The problem at this site was how to cover an exposed patch of aromatic and aliphatic side chains while accommodating the lysines and arginines around it. The target was a lipocalin/cytosolic fatty-acid binding domain-containing protein from Verrucomicrobiota, and the binder a 90-residue helical miniprotein. All structures and effects on binding here were computed, not measured.

Target sequence: MKSLPTVPKVDVPRYMGKWHEVARLPMFFQRGCVQSTAEYGLKPDGTVSVTNRCQKNGRPKQVRGTATVVDAKTNAVLEVRFNEWFSVFIPRAKKGNYFIVWLAPDYSAAAVGTPNRKCLWVLARQPALPVSTYRKIVEHCRKLGFPVEKLIVEQVQER

Starting binder: NPPPLTNAELLQLLIDAPAGDPVAEFIRYFASDEEPTDEDFAMGLQQAMQALAEELEDARRAGDRRGVRRTRRKIRRAIEISRLYFRDRR

Predicted complex (target, then binder):
């Protein structure tokens, strides 16, 4: 179960901008993060700037990083590295650590996971996601082998 | 060069670790039901180091000198485990 199919093609400029985390699998090191967002931008060198924000224990947290596309055929597999002092000790993830497994045709919603199915994020352009779209994403991720019953859901709208 | 950790050695580190220890959480994440890839290990190490960096900053902010020393020791353990993992994976 190491391979993880992605969407066949991503328009990288169109994927840029702000995403709200609507749901995620529990991460043992990110307990207490709420209202999480990710912001992506193209840099002059062709890499992607990453700014992740959340509220943790009532305090704003932010981390910056860089993402690079590692599968040029799809643009759906990236390696994200953060600009932290400890990053020098983190081995390169040559096969990627950010797999876009679902993407709405209008780029309004996405799902991102890891090949071991331990990480999954449901992302939306708006802070809330229609329940019908959320259910489509969840069913797709279930078929891929993600433990979707464990998803922590922040904002899903009826109708 | 020390040999790579076996699954039994990794499990023993989990058994011996105190509750809430970020290094132990890193090892539990790494010791999945399947043989972890280098990417799985890198992700686990990244998350452990993020938690340890927060712990270190909190200890420094509080003037907790024992906490700073303890956290630095945990960081060195995580880096040592990483070096053991990658020793024979060229």
């Amino acid at each position: 179960m190491k391979s993880l199919p992605t969407v066949p093609k991503v328009d990288v400029p169109r994927y840029m901008g702000k995403w709200h985390e609507v749901a995620r699998l529990p991460m043992f090191f990110q307990r207490g993060c709420v209202q999480s967002t990710a912001e992506y931008g193209l840099k002059p060198d062709g890499t992607v700037s990453v700014t992740n924000r959340c509220q943790k224990n009532g305090r704003p947290k932010q981390v910056r990083g860089t993402a690079t596309v590692v599968d040029a055929k799809t643009n759906a597999v990236l390696e994200v590295r953060f600009n932290e002092w400890f990053s020098v000790f983190i081995p390169r993830a040559k096969k990627g650590n950010y797999f876009i497994v679902w993407l709405a045709p209008d780029y309004s919603a996405a799902a991102v996971g890891t090949p071991n199915r331990k990480c999954l994020w449901v992302l939306a352009r708006q802070p809330a996601l229609p329940v019908s779209t959320y259910r489509k994403i969840v069913e797709h991720c279930r078929k891929l082998g993600f433990p979707v019953e464990k998803l922590i859901v922040e904002q899903v709208q009826e109708r | 060069n020390p040999p790579p950790l076996t699954n039994a050695e990794l499990l023993q580190l989990l058994i011996d670790a105190p509750a809430g220890d970020p290094v132990a959480e890193f090892i539990r994440y790494f010791a999945s039901d399947e043989e972890p890839t280098d990417e799985d290990f890198a992700m686990g190490l990244q998350q452990a180091m993020q938690a340890l960096a927060e712990e270190l900053e909190d200890a420094r902010r509080a003037g907790d000198r024992r906490g700073v020393r303890r956290t630095r020791r945990k960081i060195r353990r995580a880096i040592e485990i990483s070096r053991l993992y990658f020793r024979d994976r060229r």

## Mutant 1: S82D

Ser82, on binder helix 4, only grazed the target's Phe89 and Pro91. The mutant's predicted binding paralleled that of the parent sequence. Aspartate made the same glancing contacts, apparently gaining nothing from its charge, and was not kept.

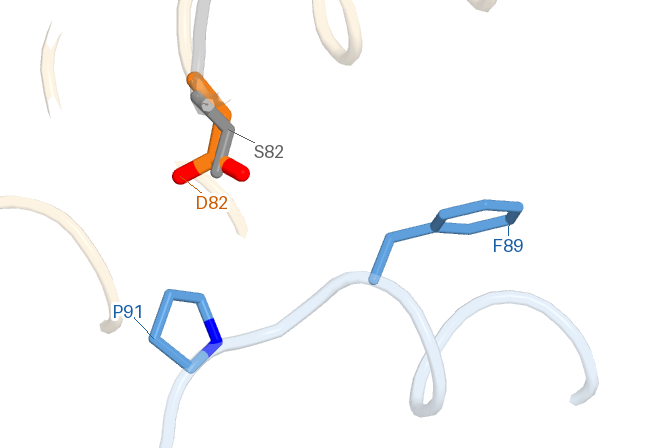
S82D beside target Phe89 and Pro91, with the old side chain gray, the new one orange and target residues blue. These views use one predicted model apiece and draw its polar contacts as dashes; the text goes by what most predictions agree on, which may be fewer bonds.

## Mutant 2: F30Y+Q50F

Binder Phe30 had no steady contact, while Gln50, on helix 3, lay against target Phe86. This mutant was predicted to bind better and became the parent sequence. Tyr30 made no steady contact either, but Phe50 reached the target's Phe29, Val63, Phe82, Glu84 and Phe86. Seating a ring in that largely aromatic cluster was the likelier source of the gain, although the mutations were not separated.

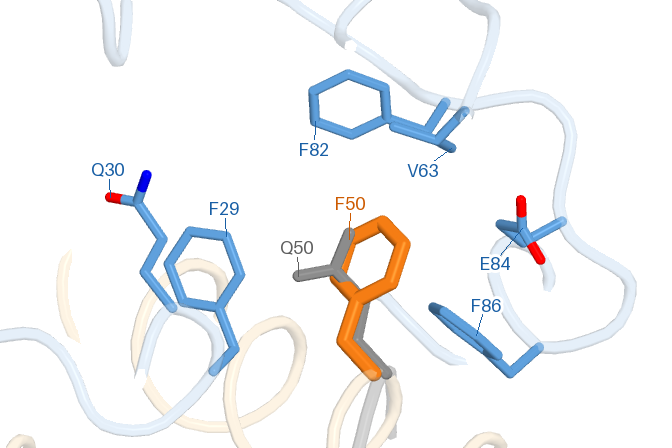
Q50F among target Phe29, Gln30, Val63, Phe82, Glu84 and Phe86.

## Mutant 3: F50L+F86R

Binder Phe50 occupied that cluster, and the binder's own Phe86 rested on target Pro91. Carrying both mutations, the binder was expected to bind like the parent sequence, which stayed. Leu50 retained the target's phenylalanines but lost Val63 and Glu84, while Arg86 met target Phe89 and hydrogen-bonded to its backbone. Leucine may have been an adequate substitute, or arginine may have offset a loss.

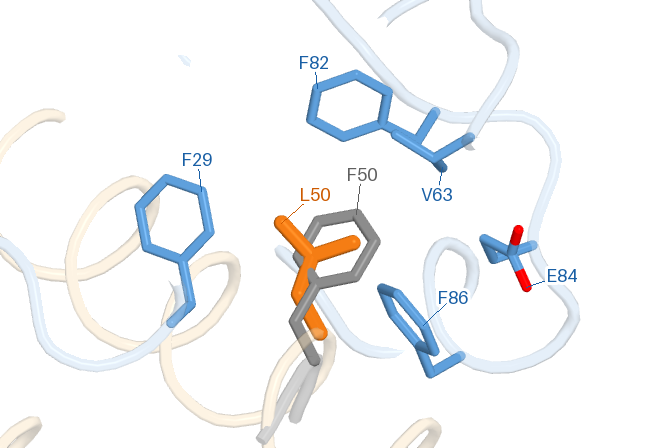
F50L with target Phe29, Val63, Phe82, Glu84 and Phe86.

## Mutant 4: F26V+D88S+R90Q

None of the binder's Phe26, Asp88 and Arg90 touched the target steadily. The modelled mutant looked like a better binder, and all three mutations were carried forward. Only Val26 gained a contact, with target Phe28. A smaller side chain may have suited that ring better, but the other mutations could also have contributed.

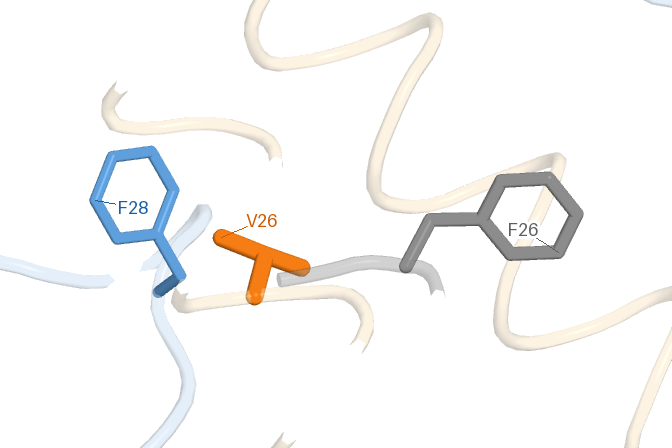
F26V near target Phe28, with the old binder laid onto the new pose.

## Mutant 5: Q46L

Gln46, on binder helix 3, leaned against target Phe82 and Ile90. Predicted binding matched that of the parent sequence, so glutamine stayed. Leucine had the same partners, suggesting that glutamine's methylenes already supplied the useful nonpolar surface.

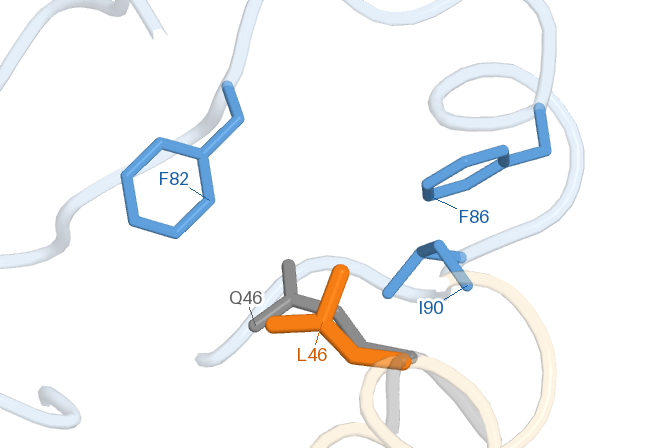
Q46L beside target Phe82, Phe86 and Ile90.

## Mutant 6: E35Q+A42V+F50V

Binder Glu35 brushed target Lys2, Ala42 sat against Pro91, and Phe50 filled the aromatic cluster. This mutant was computed to bind far worse and was dropped. Gln35 had no steady partner, Val42 still met Pro91, and Val50 lost Val63 and Glu84. The tolerated leucine had lost those too, so the contacts alone did not explain the drop. Valine's shorter reach, or two β-branched residues straining helix 3, might have.

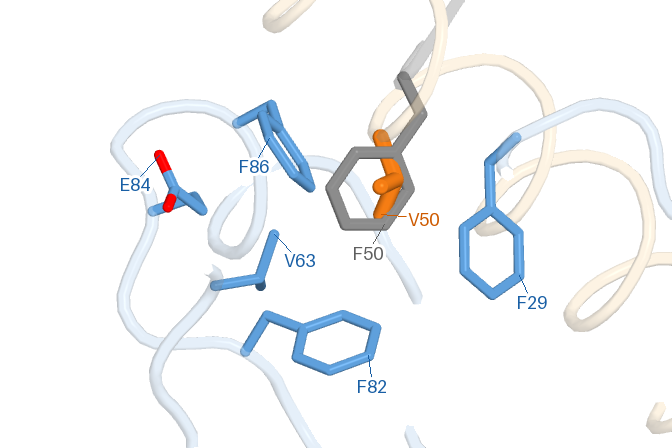
F50V with target Phe29, Val63, Phe82, Glu84 and Phe86.

## Mutant 7: V26F+A42M+A51G

Binder Val26 and Ala51 both touched target Phe28, and Ala42 touched Pro91. With these mutations, the binder was predicted to bind worse, and the parent sequence stood. Phe26 added target Met27 and Met42 added Ala93, while Gly51 nearly lost Phe28. The extra contacts brought no net benefit, perhaps because glycine removed a useful methyl group and loosened the helix.

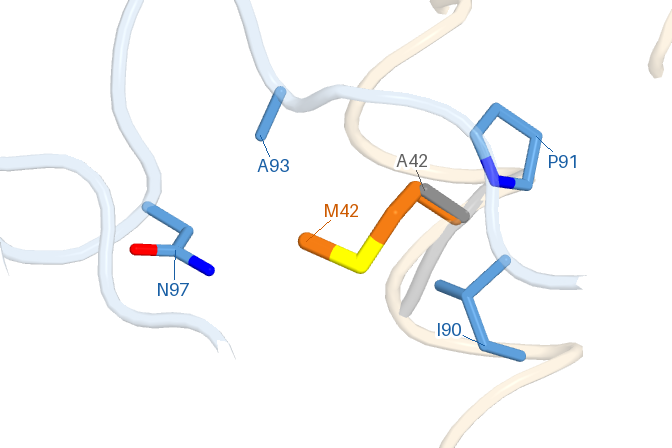
A42M near target Ile90, Pro91, Ala93 and Asn97.

## Mutant 8: D21H+E39L

Binder Asp21 had no steady partner, whereas Glu39 touched target Ala93 and Lys95 and hydrogen-bonded to the backbone of Lys94 and Lys95. The mutant looked like a better binder in the prediction and became the parent sequence. His21 joined the residues around target Phe28, Leu39 turned to Pro115, and binder Met43 gained Thr114. New nonpolar contact plausibly outweighed the lost hydrogen bonds, though neither mutation could be credited alone.

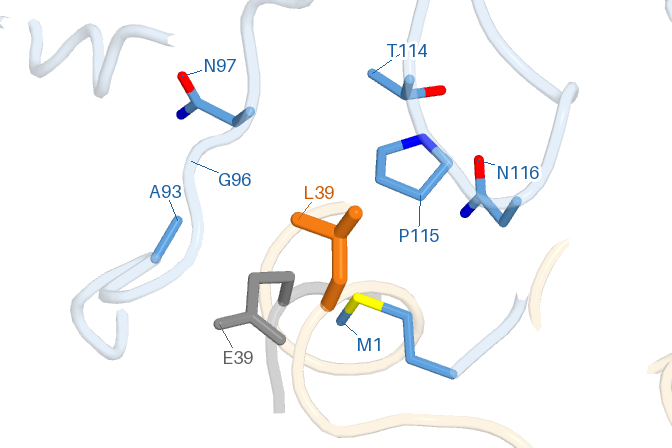
E39L amid target Met1, Ala93, Gly96, Asn97, Thr114, Pro115 and Asn116.

## Mutant 9: A53G+F86R

Binder Ala53 touched target Phe86, and binder Phe86 rested on Pro91. Predicted binding fell far below that of the parent sequence, and neither mutation was kept. Gly53 lost its contact, Arg86 hydrogen-bonded to the backbone of target Val88, and binder residues 21 to 23 came away from Phe28. Since F86R had been tolerated alongside F50L, glycine within helix 3 was the stronger suspect, though the backgrounds differed.

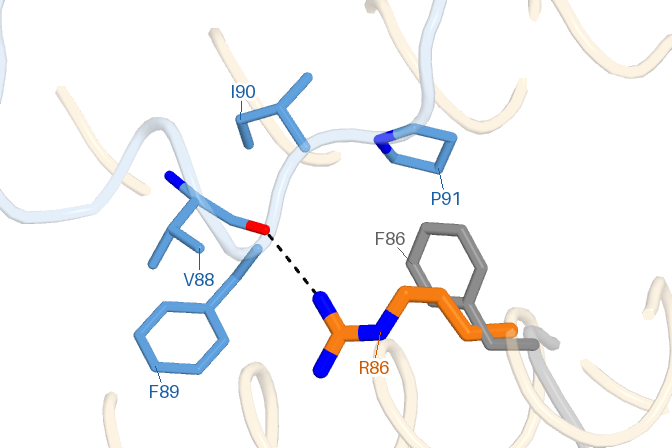
F86R beside target Val88, Phe89, Ile90 and Pro91.

## Mutant 10: Y29A+E54D+I79P

Binder Tyr29 lay along target Lys118, Glu54 formed salt bridges with Arg31, Lys56 and Lys61, and Ile79 touched Phe89. This mutant was modelled as binding far worse and was discarded. Ala29 had just a backbone hydrogen bond to Lys118, the shorter Asp54 reached only Lys56, and binder Asp33 lost its salt bridge to Lys118. Pro79 still met Phe89 but probably distorted helix 4. Any of these could have been costly.

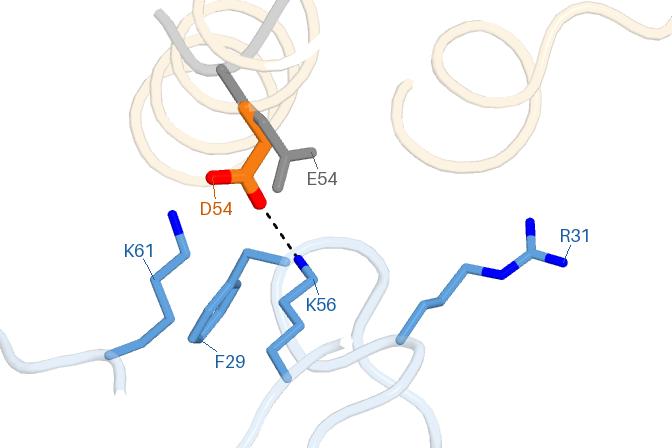
E54D with target Phe29, Arg31, Lys56 and Lys61.

## Mutant 11: Q46L

In the updated parent sequence, Gln46 still lay against target Phe82 and Ile90. Carrying leucine, the binder was expected to bind about as well, and the mutation was not adopted. Leu46 kept both partners, although binder Met43 lost Thr114 and Cys119. Extra hydrophobicity here again seemed to offer no net gain.

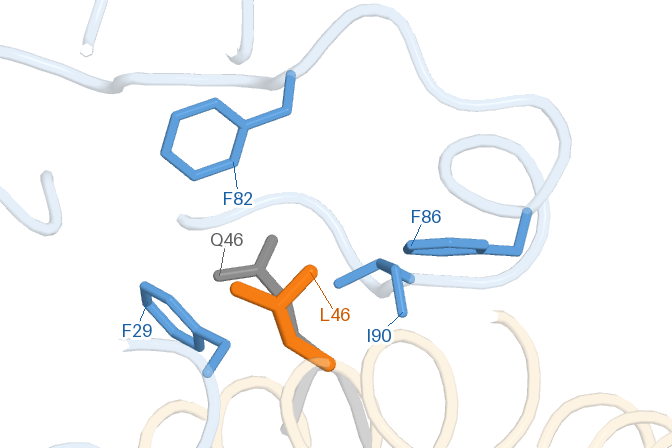
Q46L among target Phe29, Phe82, Phe86 and Ile90.

## Mutant 12: P18M

Pro18, in binder helix 1, made no steady contact with the target. The mutant looked like a better binder by computation and became the parent sequence. Met18 made none either, so contacts did not explain the gain. Replacing proline may have changed the local backbone favorably.

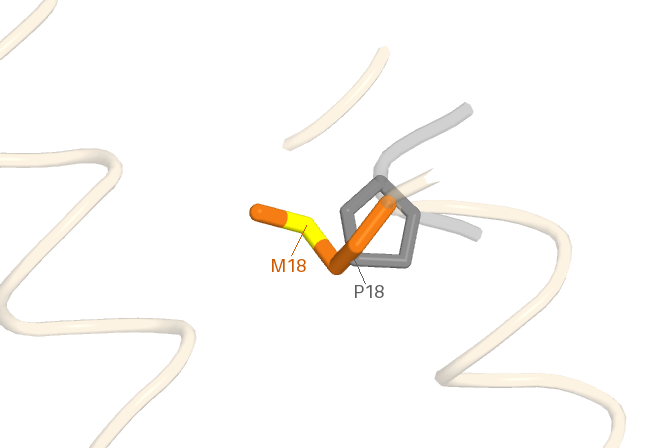
P18M, with no target residue close enough to be drawn.

## Mutant 13: M49L+F50T+Y85I

Binder Met49 spanned target Trp85 and Phe86, Phe50 sat in its cluster, and Tyr85 touched Pro91. The mutant's predicted binding fell short of the parent sequence's, and it was set aside. Leu49 lost Trp85, Thr50 only skimmed Phe29 and Phe86, and Ile85 retained Pro91. Poorer coverage of the target's aromatic rings was the likely cause, consistent with the earlier valine at 50.

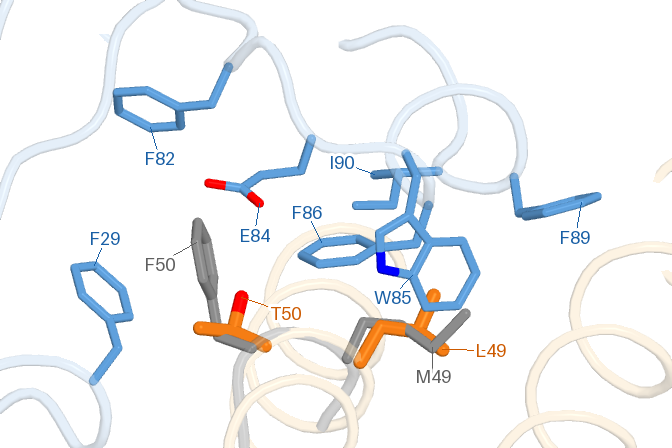
F50T and M49L with target Phe29, Phe82, Glu84, Trp85, Phe86, Phe89 and Ile90.

## Mutant 14: S82L

Binder Ser82 now touched target Phe89 and hydrogen-bonded to its backbone. This mutant was predicted to bind far worse, so serine stayed. Leu82 contacted Phe89 and Pro91 without the hydrogen bond, while binder Gln46, Phe50 and Phe86 lost Phe82, Val63 and Pro91, respectively. Leucine probably both removed a polar anchor and displaced its neighbors. Aspartate had been tolerated before that bond appeared.

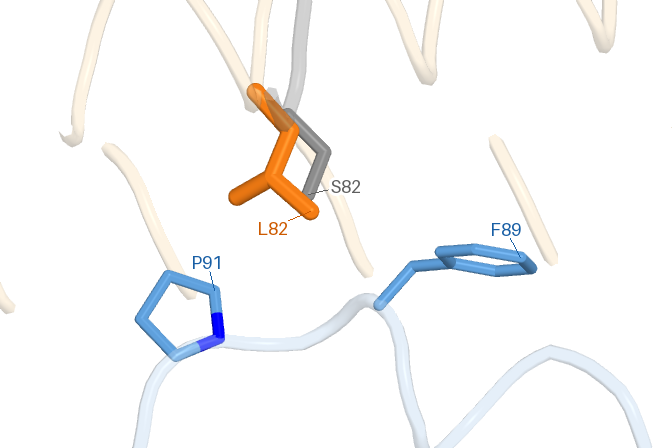
S82L beside target Phe89 and Pro91.

## Mutant 15: D33E+I79Y

Binder Asp33 formed a salt bridge with target Lys118, and Ile79 touched Phe89. Carrying these mutations, the binder was expected to bind worse, and neither was kept. Glu33 scarcely reached Lys118, while Tyr79 still met Phe89. The longer side chain apparently misplaced the carboxylate, though tyrosine's bulk may also have mattered.

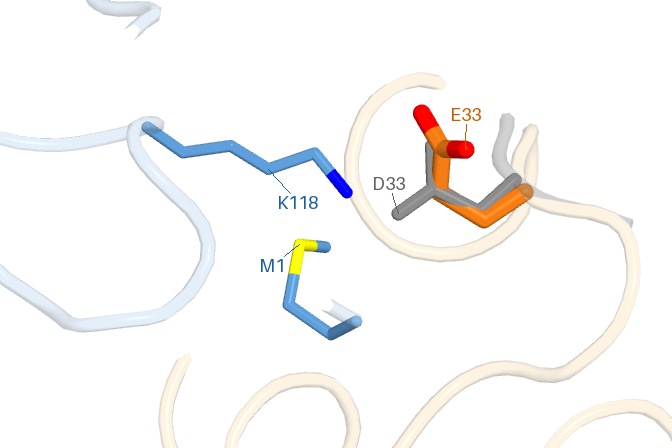
D33E near target Met1 and Lys118.

## The resulting design

The best design was mutant 12, carrying P18M+D21H+F26V+F30Y+E39L+Q50F+D88S+R90Q. It was predicted to bind far better than the starting binder, with a confidently modelled interface.

Final binder: NPPPLTNAELLQLLIDAMAGHPVAEVIRYYASDEEPTDLDFAMGLQQAMFALAEELEDARRAGDRRGVRRTRRKIRRAIEISRLYFRSRQ

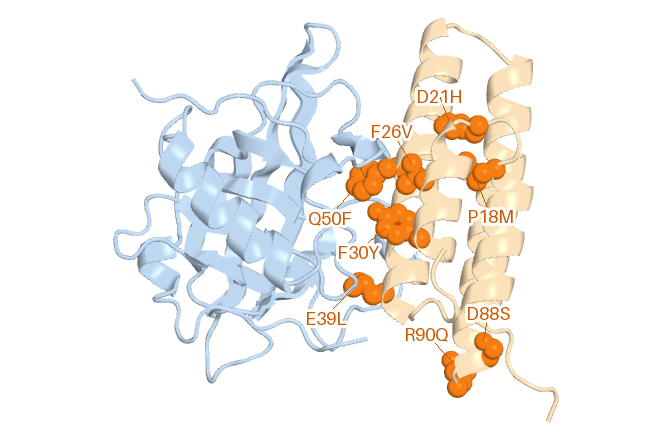
The final complex, with the target pale blue, the binder pale orange and side chains that differ from the start as orange spheres.

## What this target wants

The predictions favored a mostly nonpolar face on binder helix 3. At its center was a large hydrophobe at 50, with phenylalanine reaching most widely among target Phe29, Val63, Phe82 and Phe86. Met49 covered target Trp85 and Phe86, Leu39 met Pro115, and position 46 accepted glutamine or leucine. The favored designs kept alanines at 42, 51 and 53, brought binder His21 and Val23 against target Phe28, and placed helix 4's Ile79, Tyr85 and Phe86 along Phe89 and Pro91.

Around the rim, the models favored polar side chains of the appropriate length: Asp33 for target Lys118, Glu54 for Lys56, and a small serine at 82 for the Phe89 backbone. Leucine at 82 was the clearest thing to avoid. On weaker evidence, from combined mutations, the predictions also disfavored valine or threonine at 50, larger residues at 42, and glycine or proline within the contacting helices.